A proline ends the chain of this target, a bacterial DUF7668 domain-containing protein, and sits in a binding site made of charged loops, a stretch of helix and a few strand residues.

Target sequence: MSSEAADIPALRDGSTERPIPSAWRPLIREICGALARGDHGLSTIDAPHLEPVSAATAAHTRDSVRDYGATLVELPEQSWESSVCIWQGSRWTALVDLWSAEEGRSDLVLSLLVTPLDAGENEFRFEVHMVYTP

Starting minibinder, 79 residues: MPPITKEEIKAQLVLTYNGLPAPTPVAKEFHKKVRVYAAEHGKEATFRLFKSIFDELFPEVPDGEADEHVAQVLRRIIH

The predicted pose of the binder on its target:
């Protein structure tokens, strides 16, 4: 049994890789689902705290996935075991390991910037930084 | 496939330390070469190789920080 029910907090402890906070996981799954559908601009996601994806970022994401040769799939629960976030002083970088039909866990990573919106840490603003092979 | 070279490791470490990506085909090929090296020599030897090169590139970085950075790089490559 384990930590499935545990609330994984968003810690501001600098430079340390931490598990993806529980509060972020539903939206991250939606983002990865959109990527799996080929929606690189995330136009099918209705989320008030997700920054619009620029045309340049969407194009870069499309090119990265195409050049890699991956057929992205919905994010499986296994991704939480390897995906991390890192507090950068004013916001987090989340590094989400993407999964593919061909390989399972791919070398592609979704990099998100996550900014706290309140002192209670109940709300966060999300921005797609890039999809890349680190 | 040609074996991984010191110059390839240097290039990748410079990019990752500065938070920059390589072009996707280059990064993907680099990952394959590192995995081949690690399969042949083991994870500890791979860490020592990368760490020695990192220390040459960034001698001012404290040893603990250098160890952690190299470990993070390799965790992303070697699943």
């Amino acid at each position: 049994m384990s930590s499935e029910a545990a609330d994984i907090p968003a810690l501001r402890d600098g430079s340390t890789e931490r598990p993806i906070p529980s509060a972020w996981r539903p939206l991250i799954r939606e983002i990865c689902g959109a990527l799996a559908r080929g929606d690189h601009g995330l136009s099918t996601i209705d989320a008030p705290h997700l920054e619009p994806v620029s045309a340049a970022t969407a194009a870069h994401t499309r090119d990265s996935v195409r050049d890699y040769g991956a057929t992205l799939v919905e994010l499986p629960e296994q991704s939480w075991e390897s995906s991390v976030c890192i507090w950068q002083g004013s916001r987090w970088t989340a590094l989400v390991d993407l999964w593919s039909a061909e390989e399972g866990r791919s070398d592609l990573v979704l990099s998100l910037l996550v900014t706290p919106l309140d002192a209670g840490e109940n709300e966060f603003r999300f921005e797609v930084h890039m999809v890349y092979t680190p | 496939m040609p074996p991984i070279t010191k110059e390839e490791i240097k290039a990748q470490l410079v990019l990752t330390y500065n938070g920059l990506p390589a072009p996707t085909p280059v990064a993907k090929e680099f990952h394959k070469k590192v995995r081949v090296y690690a399969a042949e020599h083991g994870k500890e030897a791979t860490f020592r190789l990368f760490k020695s090169i990192f220390d040459e590139l960034f001698p001012e970085v404290p040893d603990g920080e250098a160890d952690e950075h190299v470990a993070q790089v390799l965790r992303r490559i070697i699943h």

That proline is the target's P134, and the binder meets it and its surroundings mainly through helix 2, helix 4 and the adjoining loops. Each variant below makes one edit to the working design, the best one so far. All structures and binding effects here are computed rather than measured, so they may be mistaken.

## R35E

How would binding shift if the binder took on R35E? It is predicted to weaken sharply. R35, on binder helix 2, forms a salt bridge with the target's D107, and with glutamate there the binder has no reliable placement on the target. Turning an attractive pair into two negative charges is the likely cause, and R35 stays.

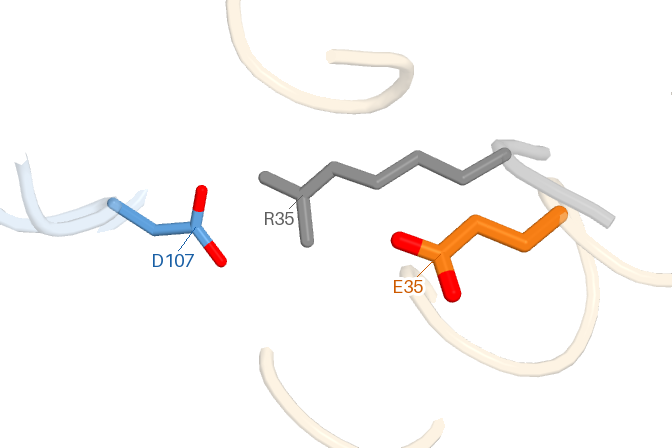
R35E beside target D107, with the old side chain in gray, the new one in orange and the target in blue. Dashes in these pictures mark polar contacts in a single prediction; the text counts only contacts that most of the models share.

## R76E

How does R76E fare against the working design? It is predicted to fare far worse. R76, on binder helix 4, pairs with the target's D97 and rests against P134, though it lies near the target's positive R105. Glutamate might seem a better neighbor for R105, but no convincing complex emerges. The pairing with an acid probably outweighs that repulsion, so R76 remains.

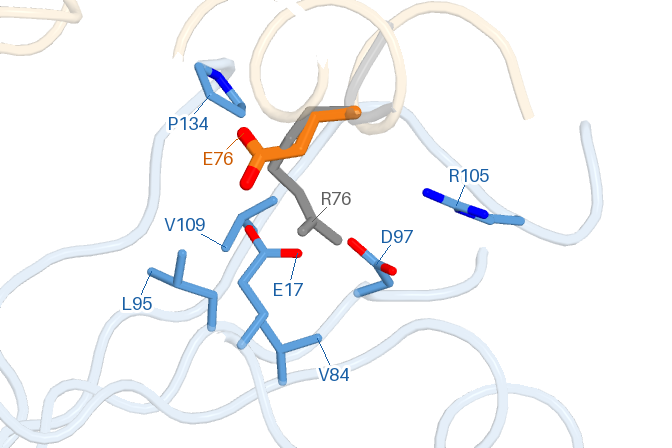
R76E laid onto the earlier design's pose, among target E17, V84, L95, D97, R105, V109 and P134.

## T24V

Does the binder bind better with T24V? Yes, the prediction improves. T24, on binder helix 2, lies against D67 and Y68 of the target's helix. Valine keeps those contacts and also reaches S64, while the binder's H31 gains a hydrogen bond to target D107. Valine has threonine's branched shape with a methyl in place of the hydroxyl, which may fit more snugly beside the tyrosine. T24V joins the working design.

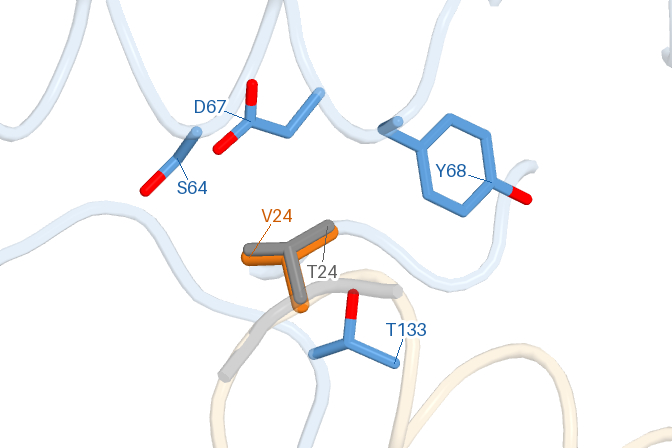
T24V with target S64, D67, Y68 and T133.

## H31N

Would passing over H31N mean missing a better binder? No, predicted binding declines. H31, on binder helix 2, sits against the target's D107 and T133, and hydrogen-bonds to D107 and the backbone of P134. Asparagine only grazes these residues, and the binder's Q72 loses touch with target E17. The smaller side chain seems unable to fill the space, so histidine stays.

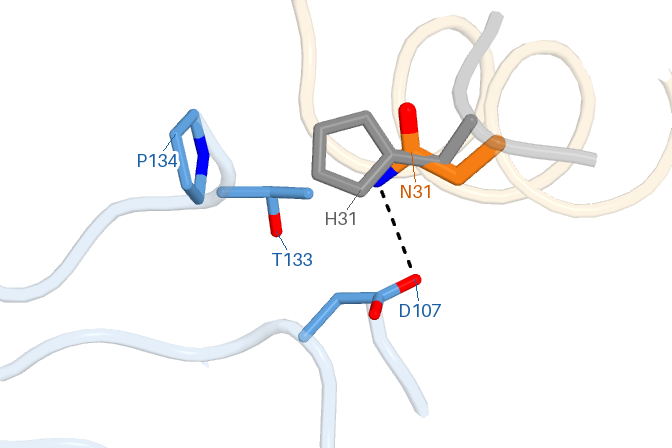
H31N with target D107, T133 and P134.

## H79Q

Would H79Q hurt the binder's grip? Yes, it is expected to weaken binding. H79, the binder's last residue, leans on the target's R105. Glutamine keeps that contact and adds a hydrogen bond to it, so the contacts do not explain the decline. An extra hydrogen bond is no guarantee of a better design, and the edit is set aside.

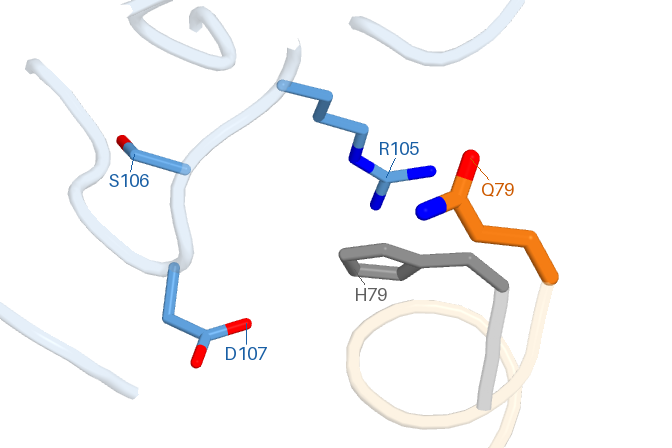
H79Q beside target R105, S106 and D107.

## R75M

What happens to binding with R75M? It is predicted to fall steeply. R75, on binder helix 4, makes a salt bridge with the target's E17. Methionine is long but uncharged, and it only brushes the target's E17 and R105. Length alone apparently cannot replace the positive charge facing this loop, and the working design keeps R75.

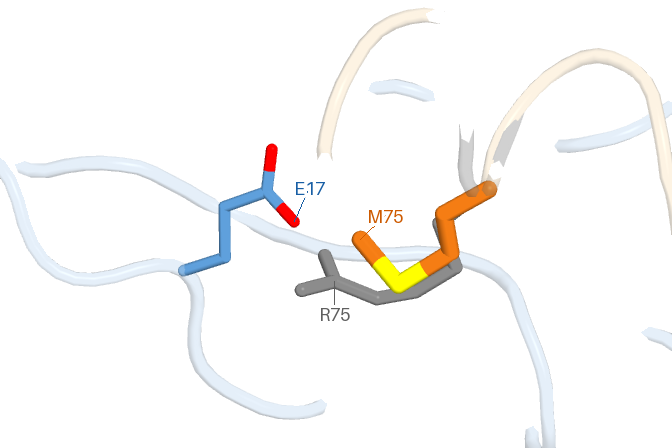
R75M next to target E17.

## R35N

How does R35N compare with the working design? Its predicted binding is worse. The salt bridge to target D107 disappears, asparagine finds no lasting contact of its own, and the binder's P25 slips away from target D67. The loss is milder than with glutamate, which suggests that removing the attraction is costly and adding repulsion costs more. The edit is not kept.

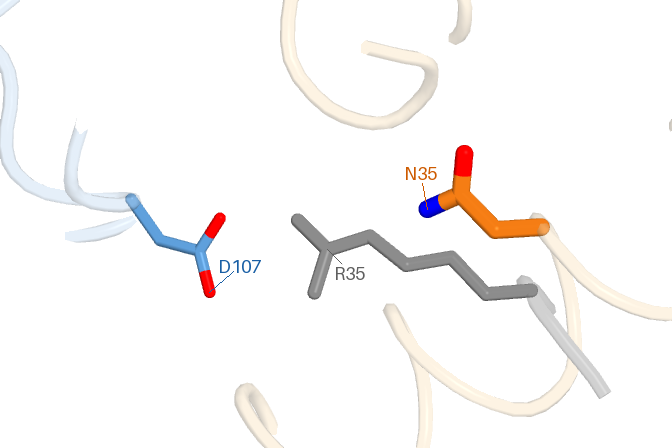
R35N next to target D107.

## R35P

Does R35P improve binding? No, the computed result is far worse. Arginine's bridge to target D107 is gone again, and the binder cannot be placed with any certainty. Proline has no charge and also lacks the backbone hydrogen that a helix relies on, so it may distort helix 2 as well. R35 stays.

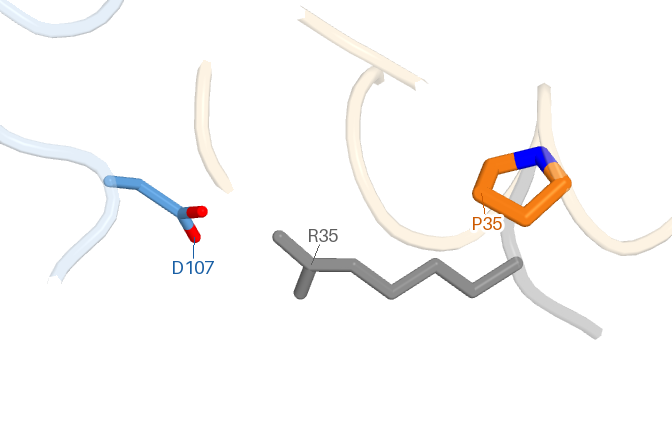
R35P next to target D107.

## K28Y

Would leaving out K28Y cost us a better binder? No, binding is predicted to drop sharply. K28, on binder helix 2, lies along the target's Y68 and hydrogen-bonds to its backbone. The tyrosine variant yields no trustworthy bound arrangement. A slim, flexible lysine can plausibly reach that backbone where a rigid ring cannot fit, and K28 is retained.

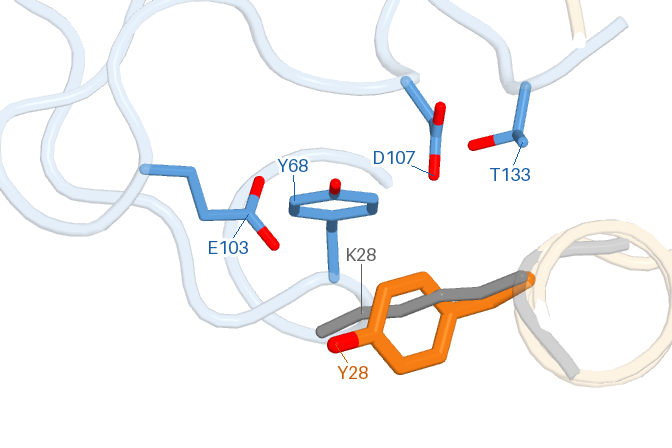
K28Y laid onto the earlier design's pose, with target Y68, E103, D107 and T133.

## H79E

Would H79E loosen the binder's hold? No, predicted binding holds about steady. Histidine's packing against target R105 gives way to a hydrogen bond with that residue involving the backbone. Although glutamate and arginine carry opposite charges, no salt bridge appears. One modest contact seems to be traded for another, and the working design keeps H79.

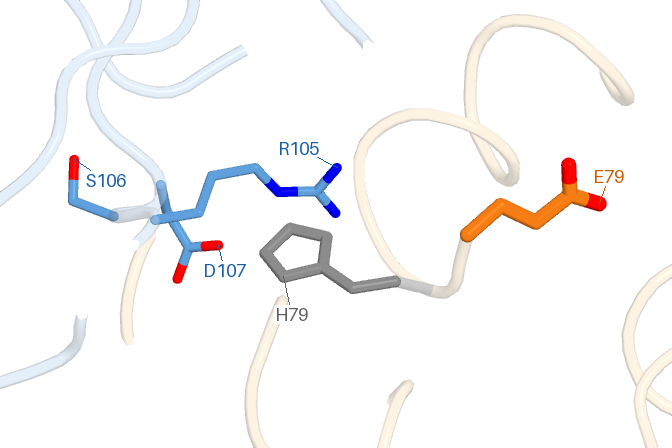
H79E beside target R105, S106 and D107.

## H31R

How would binding respond to H31R? It is expected to weaken. Arginine forms a salt bridge with the target's D107 and preserves the hydrogen bond to the P134 backbone, but it gives up histidine's contact with T133. Fit may matter more here than added charge, especially as the binder's R35 already pairs with D107. The edit is dropped.

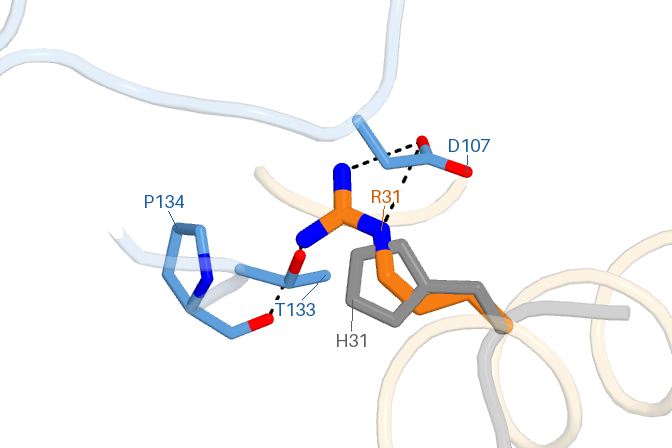
H31R with target D107, T133 and P134.

## A27Y

How does A27Y measure up to the working design? It is predicted to do far worse. A27, on binder helix 2, sets its methyl group directly against the target's T133. With tyrosine there, no dependable complex is found. The helix probably passes too close to the target to leave room for a ring, so alanine stays.

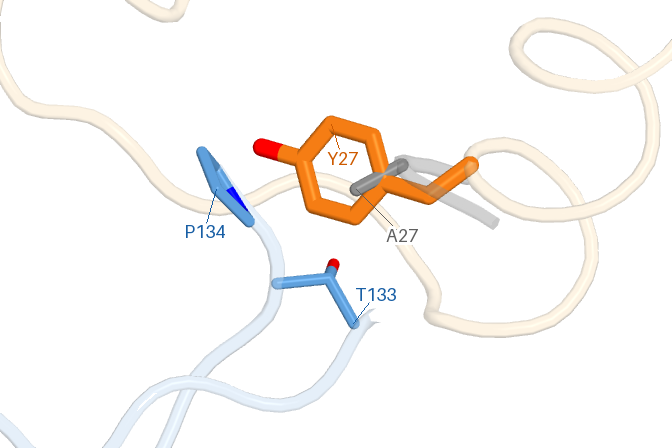
A27Y with target T133 and P134.

## H31K

Is binding any better with H31K? No, it is predicted to be about the same. Like histidine, lysine lies against the target's D107 and T133 and hydrogen-bonds to the P134 backbone. The hydrogen bond to D107 is lost, as is the contact between binder Q72 and target E17, so neither looks essential. Lysine holds the T133 packing that asparagine and arginine give up, which may help it. With nothing gained, H31 remains.

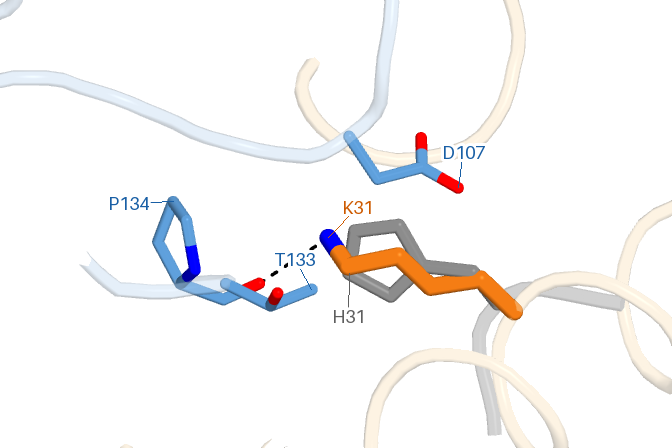
H31K with target D107, T133 and P134.

## Q12H

Would skipping Q12H mean missing a better binder? Yes, predicted binding is far better. Position 12 is on binder helix 1, and glutamine and histidine alike only skim the target's P134, so the contacts do not account for the gain. Histidine might help settle the binder's own helices, but that is conjecture. Q12H joins T24V in the working design.

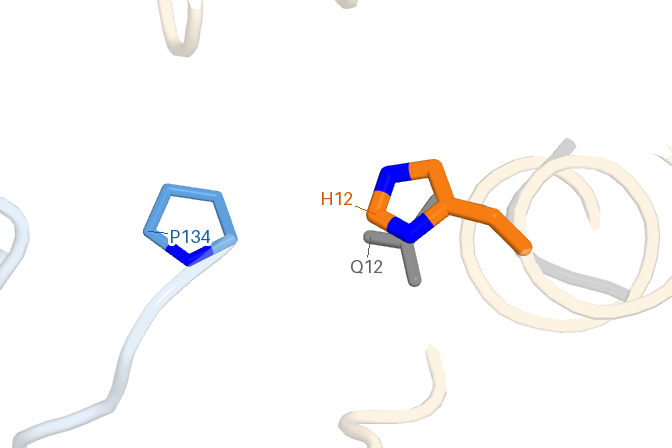
Q12H near target P134.

## H31Y

Would H31Y weaken the binder's grip? Yes, modelled binding gets worse. Tyrosine retains histidine's packing against the target's D107, T133 and P134 and its bond to the P134 backbone, losing the hydrogen bond to D107. Lysine loses that bond without penalty, so it is an incomplete explanation. The larger ring may simply sit less comfortably in this space, and histidine stays.

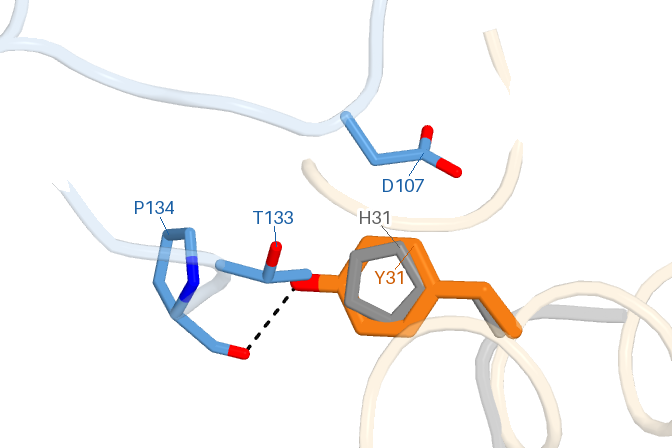
H31Y with target D107, T133 and P134.

## P21V

How would binding change with P21V? It is predicted to strengthen. P21, in the binder loop before helix 2, rests on M130 and Y132 of a target strand, while valine touches only Y132. Added contact therefore cannot be the reason. Removing proline's backbone constraint may let the loop relax while keeping a nonpolar group against the tyrosine. P21V is carried forward.

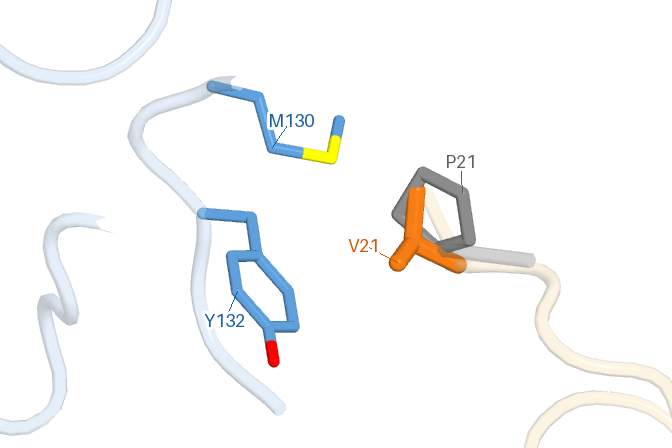
P21V with target M130 and Y132.

## What this target wants

The best design overall combines Q12H, P21V and T24V. It is predicted to bind far better than the start, and its interface is modelled with confidence.

Final sequence: MPPITKEEIKAHLVLTYNGLVAPVPVAKEFHKKVRVYAAEHGKEATFRLFKSIFDELFPEVPDGEADEHVAQVLRRIIH

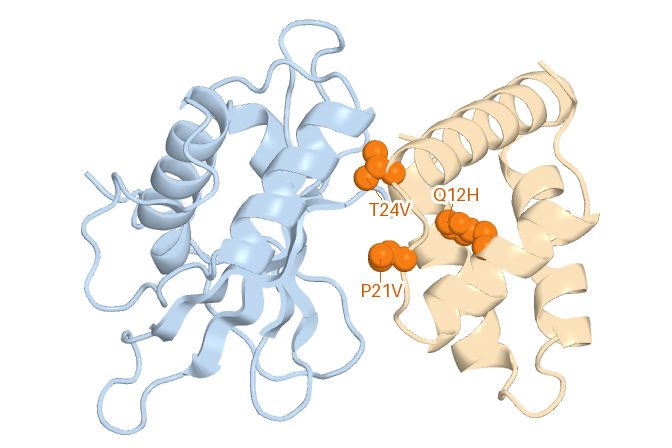
The final complex, with the target in pale blue, the binder in pale orange and the side chains that differ from the start as orange spheres.

The predictions favor positive side chains facing the target's acids. Binder R35 pairs with target D107 and binder R75 with target E17, while binder R76 pairs with target D97 in the starting design and E17 in the final one. Every tested edit that removes or reverses one of these charges lowers predicted binding.

Along binder helix 2, the predictions favor a close fit: valine at 24 against the target's helix, a small alanine at 27 against T133, and lysine at 28 reaching the backbone of Y68. Binder position 31 does best with histidine or lysine, which rest on the target's D107 and T133 and bond to the P134 backbone. Asparagine, arginine and tyrosine all do worse there.

At the binder's edges, the preferred choices are histidine at 12, valine at 21 and either histidine or glutamate over glutamine at 79, although the contacts say little about why. The largest predicted losses mark what to avoid most: acids at 35 or 76, methionine at 75, proline at 35, and a bulky tyrosine at 27 or 28.